# Minibinder variants against a gammaproteobacterial octanoyltransferase

The target was an octanoyltransferase from Gammaproteobacteria.

Target sequence: MSRPDTLWLRQLGRQPYEPVWHAMQAYTDVRDSNSPDELWFLEHDAVFTQGQAGKAEHILMPGDIPIVQVDRGGQVTYHGPGQLVGYILVDLRRLGMGIRELVTAIESSIVNVLADLGIPAHPRADAPGVYVDSGAKIAQLGLRVRRGSTFHGLSLNIDMDLSVFQRINPCGHQGMVVTDIRRQSELEPLSQQELTGMLSTQLADVLGYKQCREVRGNSLPDLSEV

Starting binder sequence: GKKISMPVTEERLDQFIGRIVWFIVKKLNEEGIDVTEEQMKELMKGQIKKWRKEIKTDRDIAPVWVEFAPLDADGIKALLRKWGIDPDKYRKR

The predicted pose of the binder on its target:
Amino acid sequence: MSRPDTLWLRQLGRQPYEPVWHAMQAYTDVRDSNSPDELWFLEHDAVFTQGQAGKAEHILMPGDIPIVQVDRGGQVTYHGPGQLVGYILVDLRRLGMGIRELVTAIESSIVNVLADLGIPAHPRADAPGVYVDSGAKIAQLGLRVRRGSTFHGLSLNIDMDLSVFQRINPCGHQGMVVTDIRRQSELEPLSQQELTGMLSTQLADVLGYKQCREVRGNSLPDLSEV
Amino acid sequence: GKKISMPVTEERLDQFIGRIVWFIVKKLNEEGIDVTEEQMKELMKGQIKKWRKEIKTDRDIAPVWVEFAPLDADGIKALLRKWGIDPDKYRKR
Repeated sequence: MSRPDTLWLRQLGRQPYEPVWHAMQAYTDVRDSNSPDELWFLEHDAVFTQGQAGKAEHILMPGDIPIVQVDRGGQVTYHGPGQLVGYILVDLRRLGMGIRELVTAIESSIVNVLADLGIPAHPRADAPGVYVDSGAKIAQLGLRVRRGSTFHGLSLNIDMDLSVFQRINPCGHQGMVVTDIRRQSELEPLSQQELTGMLSTQLADVLGYKQCREVRGNSLPDLSEV
Repeated sequence: GKKISMPVTEERLDQFIGRIVWFIVKKLNEEGIDVTEEQMKELMKGQIKKWRKEIKTDRDIAPVWVEFAPLDADGIKALLRKWGIDPDKYRKR
């Protein structure tokens, strides 16, 4: 079982949540030792996702935003326009690493991208995510492992309606302050495509791949070829 | 060691340059210097040509963005003057 040289990138654009979530599950269920490792970067239409430990009472004012019960562990969160979502579909056994090492690599990659943008940030030992100097959360992490391979991943707030986060009470953490890249400068943030390029190359470098290549087209993988 | 990078397409570079030009024009207009984005692109054509030669990968984008992000109008004017562009020639009264 050899370590793959290439980390493959898919840029999916704006997507409804459930089809992509089901595609991640299917990819993870059918992949084998010859299947590629992939990053899927996208934006979602507005959605609240509730992890397996979540309770409905932590969704305070959902409005017209749909609520989806998901197989991710943990609490409720929000995805929506202006948030870069990255799904991490890698075989941990081939990489020779555990889930904690992958989480650290993802956090480091986000911190490195933000540092390159002049935004100091850091992870916390007591609360997963990436935080700016004010203490506000700018990126969220949540992974799942099935059969030694990962799915789910990260989200990085670029330019969002952050008031939506006030409609939920994630894991009893009242008063968690969120921010985005837009609030760190008057200059418009780099585009989703530019930030995807930066973050995917950081991930590939930190995880020890020899190259990162974009899959042609704007589509989910054909599962008959996995 | 050697860092991984990905190529930047011509289209993505055009979009990035457009955002920088927009920011420059915004800062100048706030100071009463009446220039359009189209005029500013023409004035900056030498610098834009330099960027097209030098910006090849995703790793080349952020250093340029960071150079502009903290600038106020005086910083923008000083930068333009270094490029041989006198922004005060477009000032309205």

All structures and outcomes described here were predicted computationally and were not verified by experiment.

## 1. p.Lys27His

The first candidate put histidine in place of Lys27, a residue in binder helix 1 that formed a salt bridge with target Glu186. With p.Lys27His present, predicted binding was diminished relative to the starting design, which remained the current lead. The variant could not be placed reliably on the target. Histidine is shorter than lysine and mostly uncharged, so it probably could not maintain the bridge.

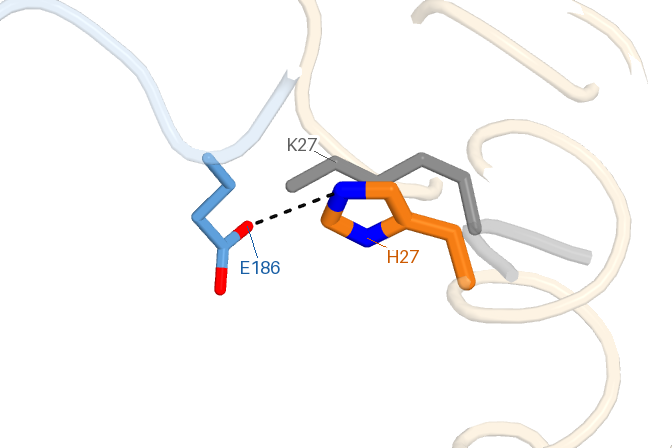
Close-up of p.Lys27His, with the old side chain in gray, the new one in orange and target Glu186 in blue. Each close-up shows one of several predicted models, with close polar atoms joined by dashes; the text counts only contacts that most of the models share.

## 2. p.Phe23Ile

Binder Phe23, one turn earlier in helix 1, rested against target loop residues Glu186 and Leu187. Judged against the current lead, the computed effect of p.Phe23Ile was a reduction in binding. No dependable complex emerged. Isoleucine is also hydrophobic, but its compact, branched shape may have covered this loop less well than a flat ring.

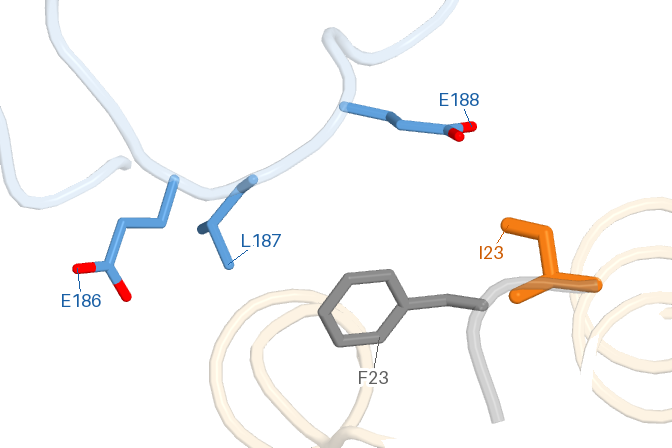
The p.Phe23Ile mutation beside target Glu186, Leu187 and Glu188.

## 3. p.Lys27Glu

This candidate reversed the charge of binder Lys27, the salt-bridge partner of target Glu186. What p.Lys27Glu did, in the prediction, was reduce binding. Its contacts were uncertain, but placing one carboxylate near another would be expected to turn an attraction into a repulsion.

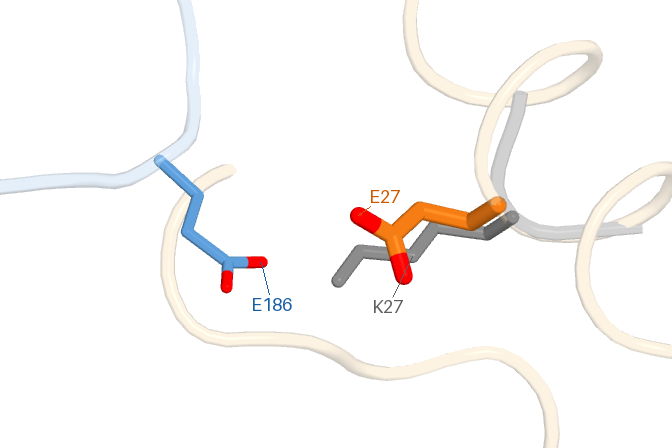
The p.Lys27Glu variant laid onto the current lead's pose, with target Glu186.

## 4. p.Val66Ile

Val66, in binder helix 3, touched target Leu117, and isoleucine enlarged it by a single carbon. As a variant of the current lead, p.Val66Ile was predicted to be a weaker binder. There was no trustworthy arrangement of the two chains to inspect, so the cost of this conservative mutation went unexplained.

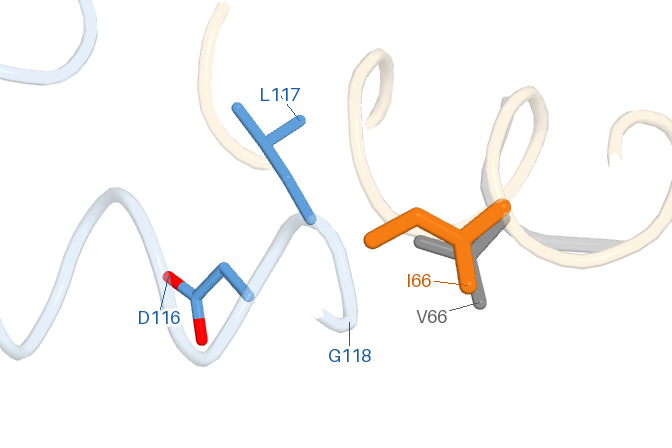
The p.Val66Ile variant superimposed on the current lead's pose, with target Asp116, Leu117 and Gly118.

## 5. p.Lys27Gln

Here binder Lys27, which paired with target Glu186, became a polar but neutral glutamine. With p.Lys27Gln engineered in, the binder was modelled as a looser partner for the target, and its position was left unresolved. Histidine, glutamate and glutamine had all fallen short of lysine, which suggested that polarity was not enough and that Glu186 favored a positive charge at this position.

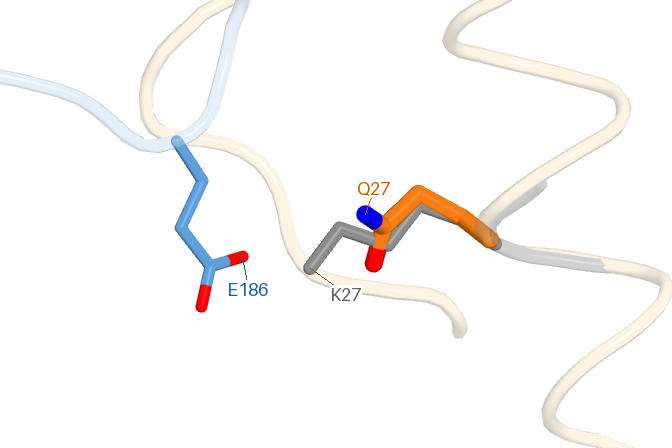
The p.Lys27Gln variant overlaid on the current lead's pose, near target Glu186.

## 6. p.Trp65Tyr

Trp65, in binder helix 3, lay against target Leu117, Ser185, Leu187 and Leu190 and made a hydrogen bond to the backbone of Glu188. The p.Trp65Tyr variant was predicted to bind more tightly than the starting design and became the current lead.

Tyrosine kept the leucine contacts and the backbone hydrogen bond, although it no longer touched Ser185. Elsewhere, binder Lys26 gained a salt bridge with target Glu186, and binder Ile61 reached target Glu194. Less favorably, binder Glu30 came near the like-charged Glu186, and binder Ala62 lost contact with target Met198. The smaller ring may have let both helices settle differently while still supplying an aromatic face and a hydrogen-bond donor.

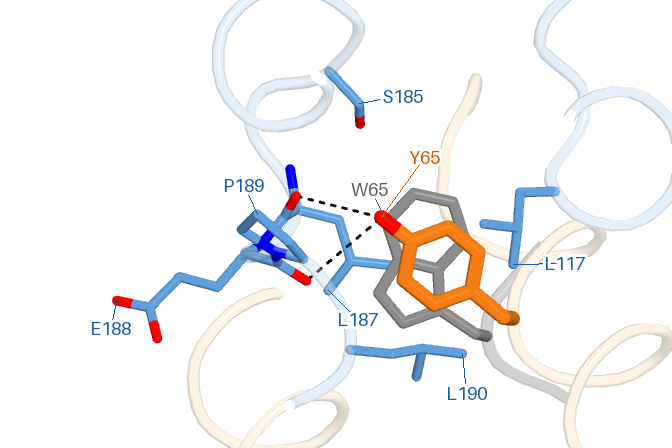
The p.Trp65Tyr mutation among target Leu117, Ser185, Leu187, Glu188, Pro189 and Leu190.

## 7. p.Tyr65Val

Valine replaced the binder's new Tyr65, which contacted target Leu117, Leu187 and Leu190 and bonded to the Glu188 backbone. In the presence of p.Tyr65Val, modelled binding appeared diminished, so tyrosine stayed. The bound geometry was uncertain. Valine has no hydroxyl to offer the target backbone and was probably too short to span the leucines.

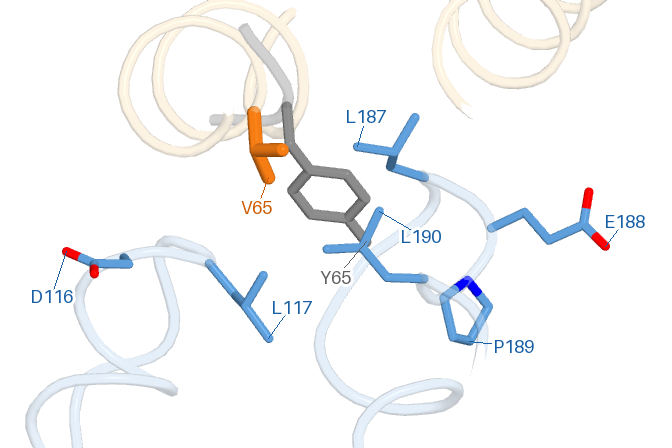
The p.Tyr65Val mutation with target Asp116, Leu117 and Leu187 through Leu190.

## 8. p.Phe23Leu

This candidate put leucine at binder position 23, where phenylalanine lay over target Glu186 and Leu187. The predicted effect of p.Phe23Leu, compared with the current lead, was a large reduction in binding. No reliable pose was obtained. Since both leucine and isoleucine had fared poorly, the site seemed to depend on the breadth of the aromatic ring as well as its hydrophobicity.

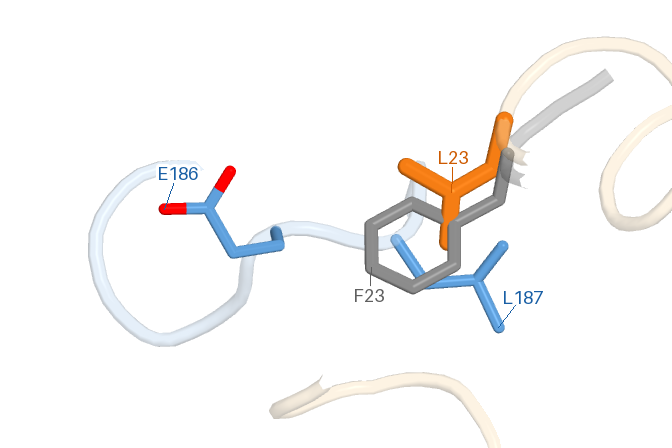
The p.Phe23Leu mutation next to target Glu186 and Leu187.

## 9. p.Val66Phe

Binder Val66, in contact with target Leu117, was exchanged for a much bulkier phenylalanine. In essence, p.Val66Phe lowered computed binding, and it was not kept. The ring retained Leu117 and also reached target Gly118. That added contact did not explain the decline, though it suggested that more hydrophobic bulk was not in itself useful here.

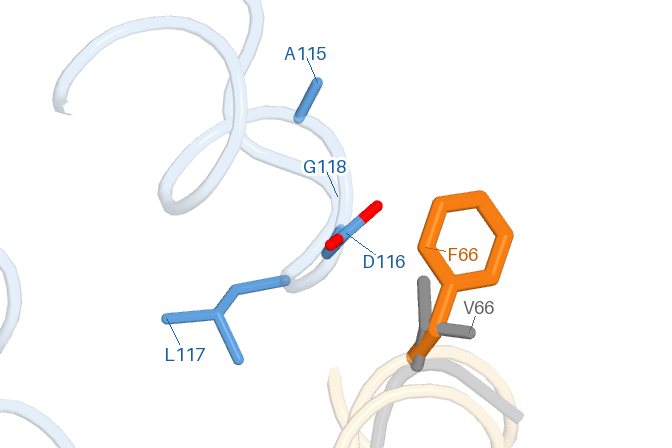
The p.Val66Phe mutation facing target Ala115, Asp116, Leu117 and Gly118.

## 10. p.Val66Lys

The same binder valine, beside target Leu117, was next changed to a long, positively charged lysine. The p.Val66Lys variant was predicted to be a stronger binder and became the current lead, carrying p.Trp65Tyr with it.

Lys66 lay along target Asp116, Leu117 and Gly118, where a helix gives way to a loop. Its flexible carbon chain could preserve the leucine contact, while its charge probably suited the acidic Asp116 and the backbone carbonyls exposed at the helix end. No salt bridge was seen, however.

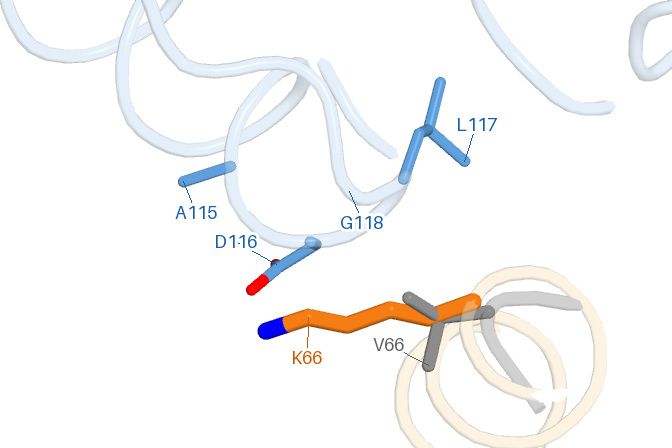
The p.Val66Lys mutation facing target Ala115, Asp116, Leu117 and Gly118.

## 11. p.Arg19Ala

Arg19, in binder helix 1, formed a salt bridge with target Glu194 and a hydrogen bond to the backbone of Pro189. Once p.Arg19Ala was introduced, the target was predicted to find the binder a far looser partner. The complex could not be modelled with confidence. Alanine's methyl group can make neither interaction, so the mutation likely removed an anchor that held both the target loop and the helix following it.

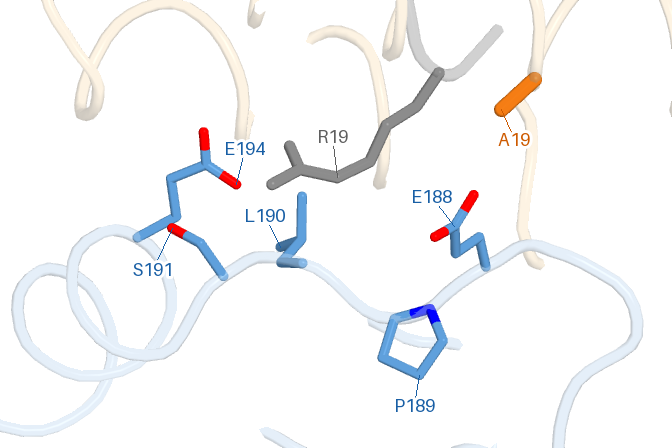
The p.Arg19Ala mutation with target Glu188, Pro189, Leu190, Ser191 and Glu194.

## 12. p.Asp58Gln

Asp58, in binder helix 3, was hydrogen-bonded to target Thr201. The p.Asp58Gln variant was computed to bind about as tightly as the current lead and was not carried forward.

Glutamine bonded instead to the backbone of target Glu194 and nestled against Glu194, Gly197 and Met198, while binder Arg19 picked up a contact with target Leu187. One hydrogen bond had apparently been traded for another of similar worth, and the extra contacts brought no clear benefit.

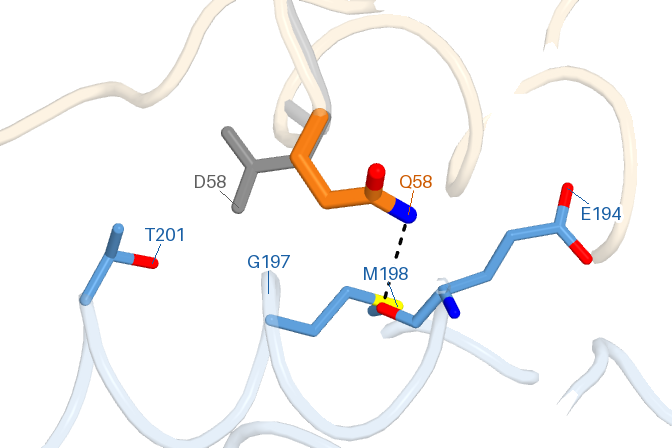
The p.Asp58Gln mutation alongside target Glu194, Gly197, Met198 and Thr201.

## 13. p.Lys66Ile

Isoleucine took the place of binder Lys66, which ran along target Asp116, Leu117 and Gly118. With p.Lys66Ile present, binding appeared weaker in the prediction. Isoleucine kept Leu117 and Gly118 but missed Asp116, and binder Tyr65 lost a hydrogen bond that it made to the backbone of target Leu187 in the current lead. Losing lysine's reach and charge probably mattered, perhaps along with a small disturbance of the neighboring tyrosine.

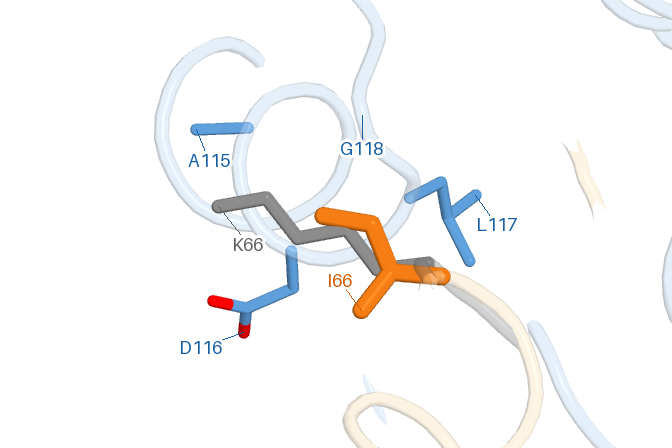
The p.Lys66Ile mutation near target Ala115 through Gly118.

## 14. p.Ile20Arg

Ile20, in binder helix 1, made a hydrophobic contact with target Leu187. Judged against the current lead, p.Ile20Arg caused a large drop in predicted binding. The variant had no well-defined placement on the target. Leu187 was also covered by binder Phe23 and Tyr65, so a long, charged arginine was probably hard to accommodate in these close, nonpolar surroundings.

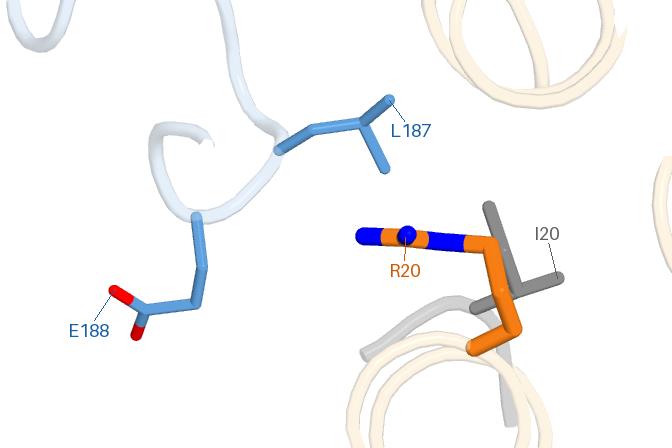
The p.Ile20Arg mutation beside target Leu187 and Glu188.

## 15. p.Lys66His

This candidate substituted histidine for binder Lys66, the neighbor of target Asp116, Leu117 and Gly118. What p.Lys66His did was reduce modelled binding, so lysine was retained. Like phenylalanine and isoleucine, histidine touched Leu117 and Gly118 without engaging Asp116. This supported the inference that a flexible, positive side chain suited the site better than a ring or a branched hydrocarbon.

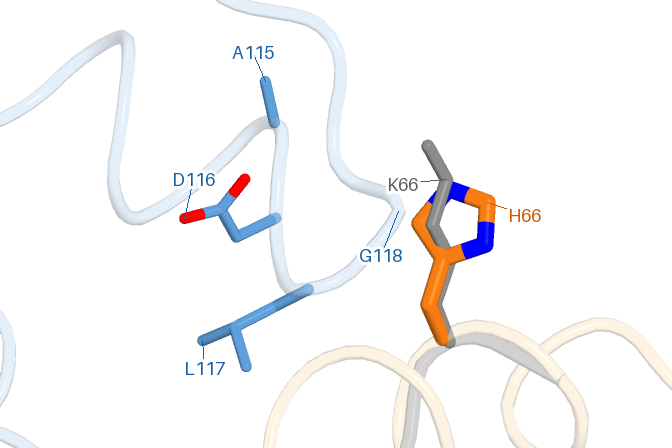
The p.Lys66His mutation near target Ala115 through Gly118.

## 16. p.Arg12Met

In the current lead, Arg12 of binder helix 1 only grazed target Gln193 and Glu194. The p.Arg12Met variant was predicted to be a far stronger binder and took over as the current lead.

Methionine settled against both residues. Binder Met6 also gained a contact with target Cys212, and binder Arg19 with target Leu187 and Pro189, while binder Ile4 lost its contact with target Thr201. A flexible, nonpolar side chain may have fitted the carbon portions of Gln193 and Glu194 better than an arginine that no longer had the salt bridge to target Glu214 seen in the starting design. The neighboring adjustments may also have contributed.

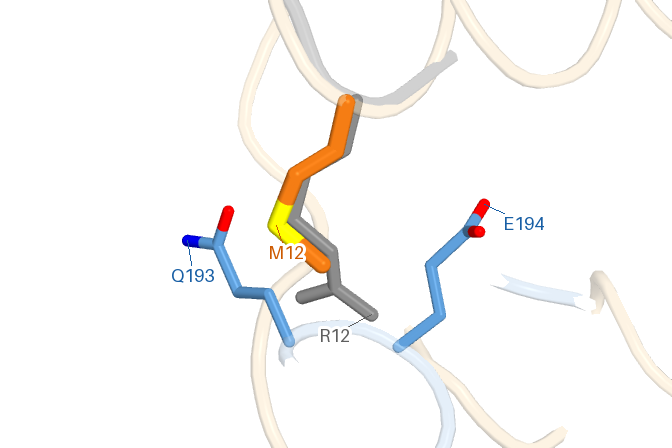
The p.Arg12Met mutation with target Gln193 and Glu194.

## 17. p.Ala69Leu

Ala69, in binder helix 3, made a backbone hydrogen bond to target Ser185. With p.Ala69Leu built in, the binder was expected to be a looser partner than the current lead, and alanine was kept.

Leucine reached target Leu117 and Leu187, and binder Ile4 gained a contact with target Asp205, but the Ser185 bond disappeared. Binder Arg19 lost its contact with Leu187, and binder Lys26 its salt bridge with target Glu186, although the unfavorable approach of binder Glu30 to Glu186 was relieved. The larger side chain may have nudged the target loop away from helix 1.

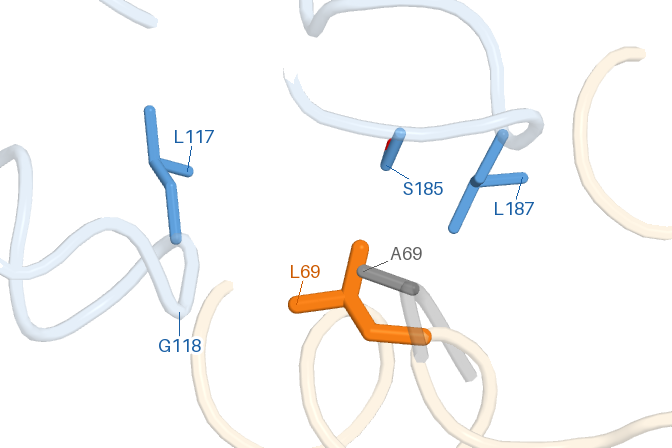
The p.Ala69Leu mutation among target Leu117, Gly118, Ser185 and Leu187.

## Final design

The best design was candidate 16, p.Arg12Met/p.Trp65Tyr/p.Val66Lys. It was predicted to bind far better than the starting design, and its interface was modelled with confidence.

Final binder sequence: GKKISMPVTEEMLDQFIGRIVWFIVKKLNEEGIDVTEEQMKELMKGQIKKWRKEIKTDRDIAPVYKEFAPLDADGIKALLRKWGIDPDKYRKR

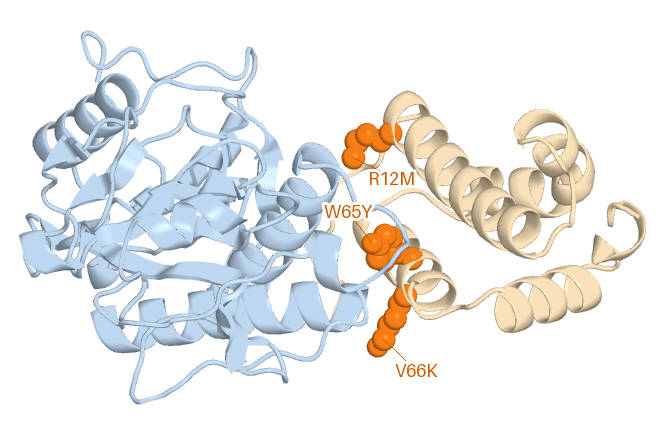
The whole final complex, with the target in pale blue, the binder in pale orange and the side chains that differ from the start as orange spheres.

## What the target favored in a binder

The predictions favored a binder whose helices 1 and 3 gripped the target loop from Ser185 to Leu190, together with nearby Leu117. The hydrophobic center called for an aromatic ring at binder position 23, a nonpolar residue at 20 and tyrosine at 65. In the final model, that tyrosine covered target Leu117, Leu187, Pro189 and Leu190 and hydrogen-bonded to the loop backbone.

Around this center, long positive side chains were preferred: binder Arg19 for target Glu194, Lys27 (joined by Lys26) for target Glu186, and Lys66 beside target Asp116, where it also bonded to the Ala115 backbone in the final model. Charge was not preferred everywhere, since methionine did far better than arginine at binder position 12. Position 58 accepted aspartate or glutamine about equally.

The largest predicted losses came from truncating binder Arg19, putting arginine at 20 and replacing Phe23 with leucine. The predictions also argued against removing the positive charge at 27, shrinking 65 to valine, and adding hydrophobic bulk at 66 or 69, even where that bulk made new contacts.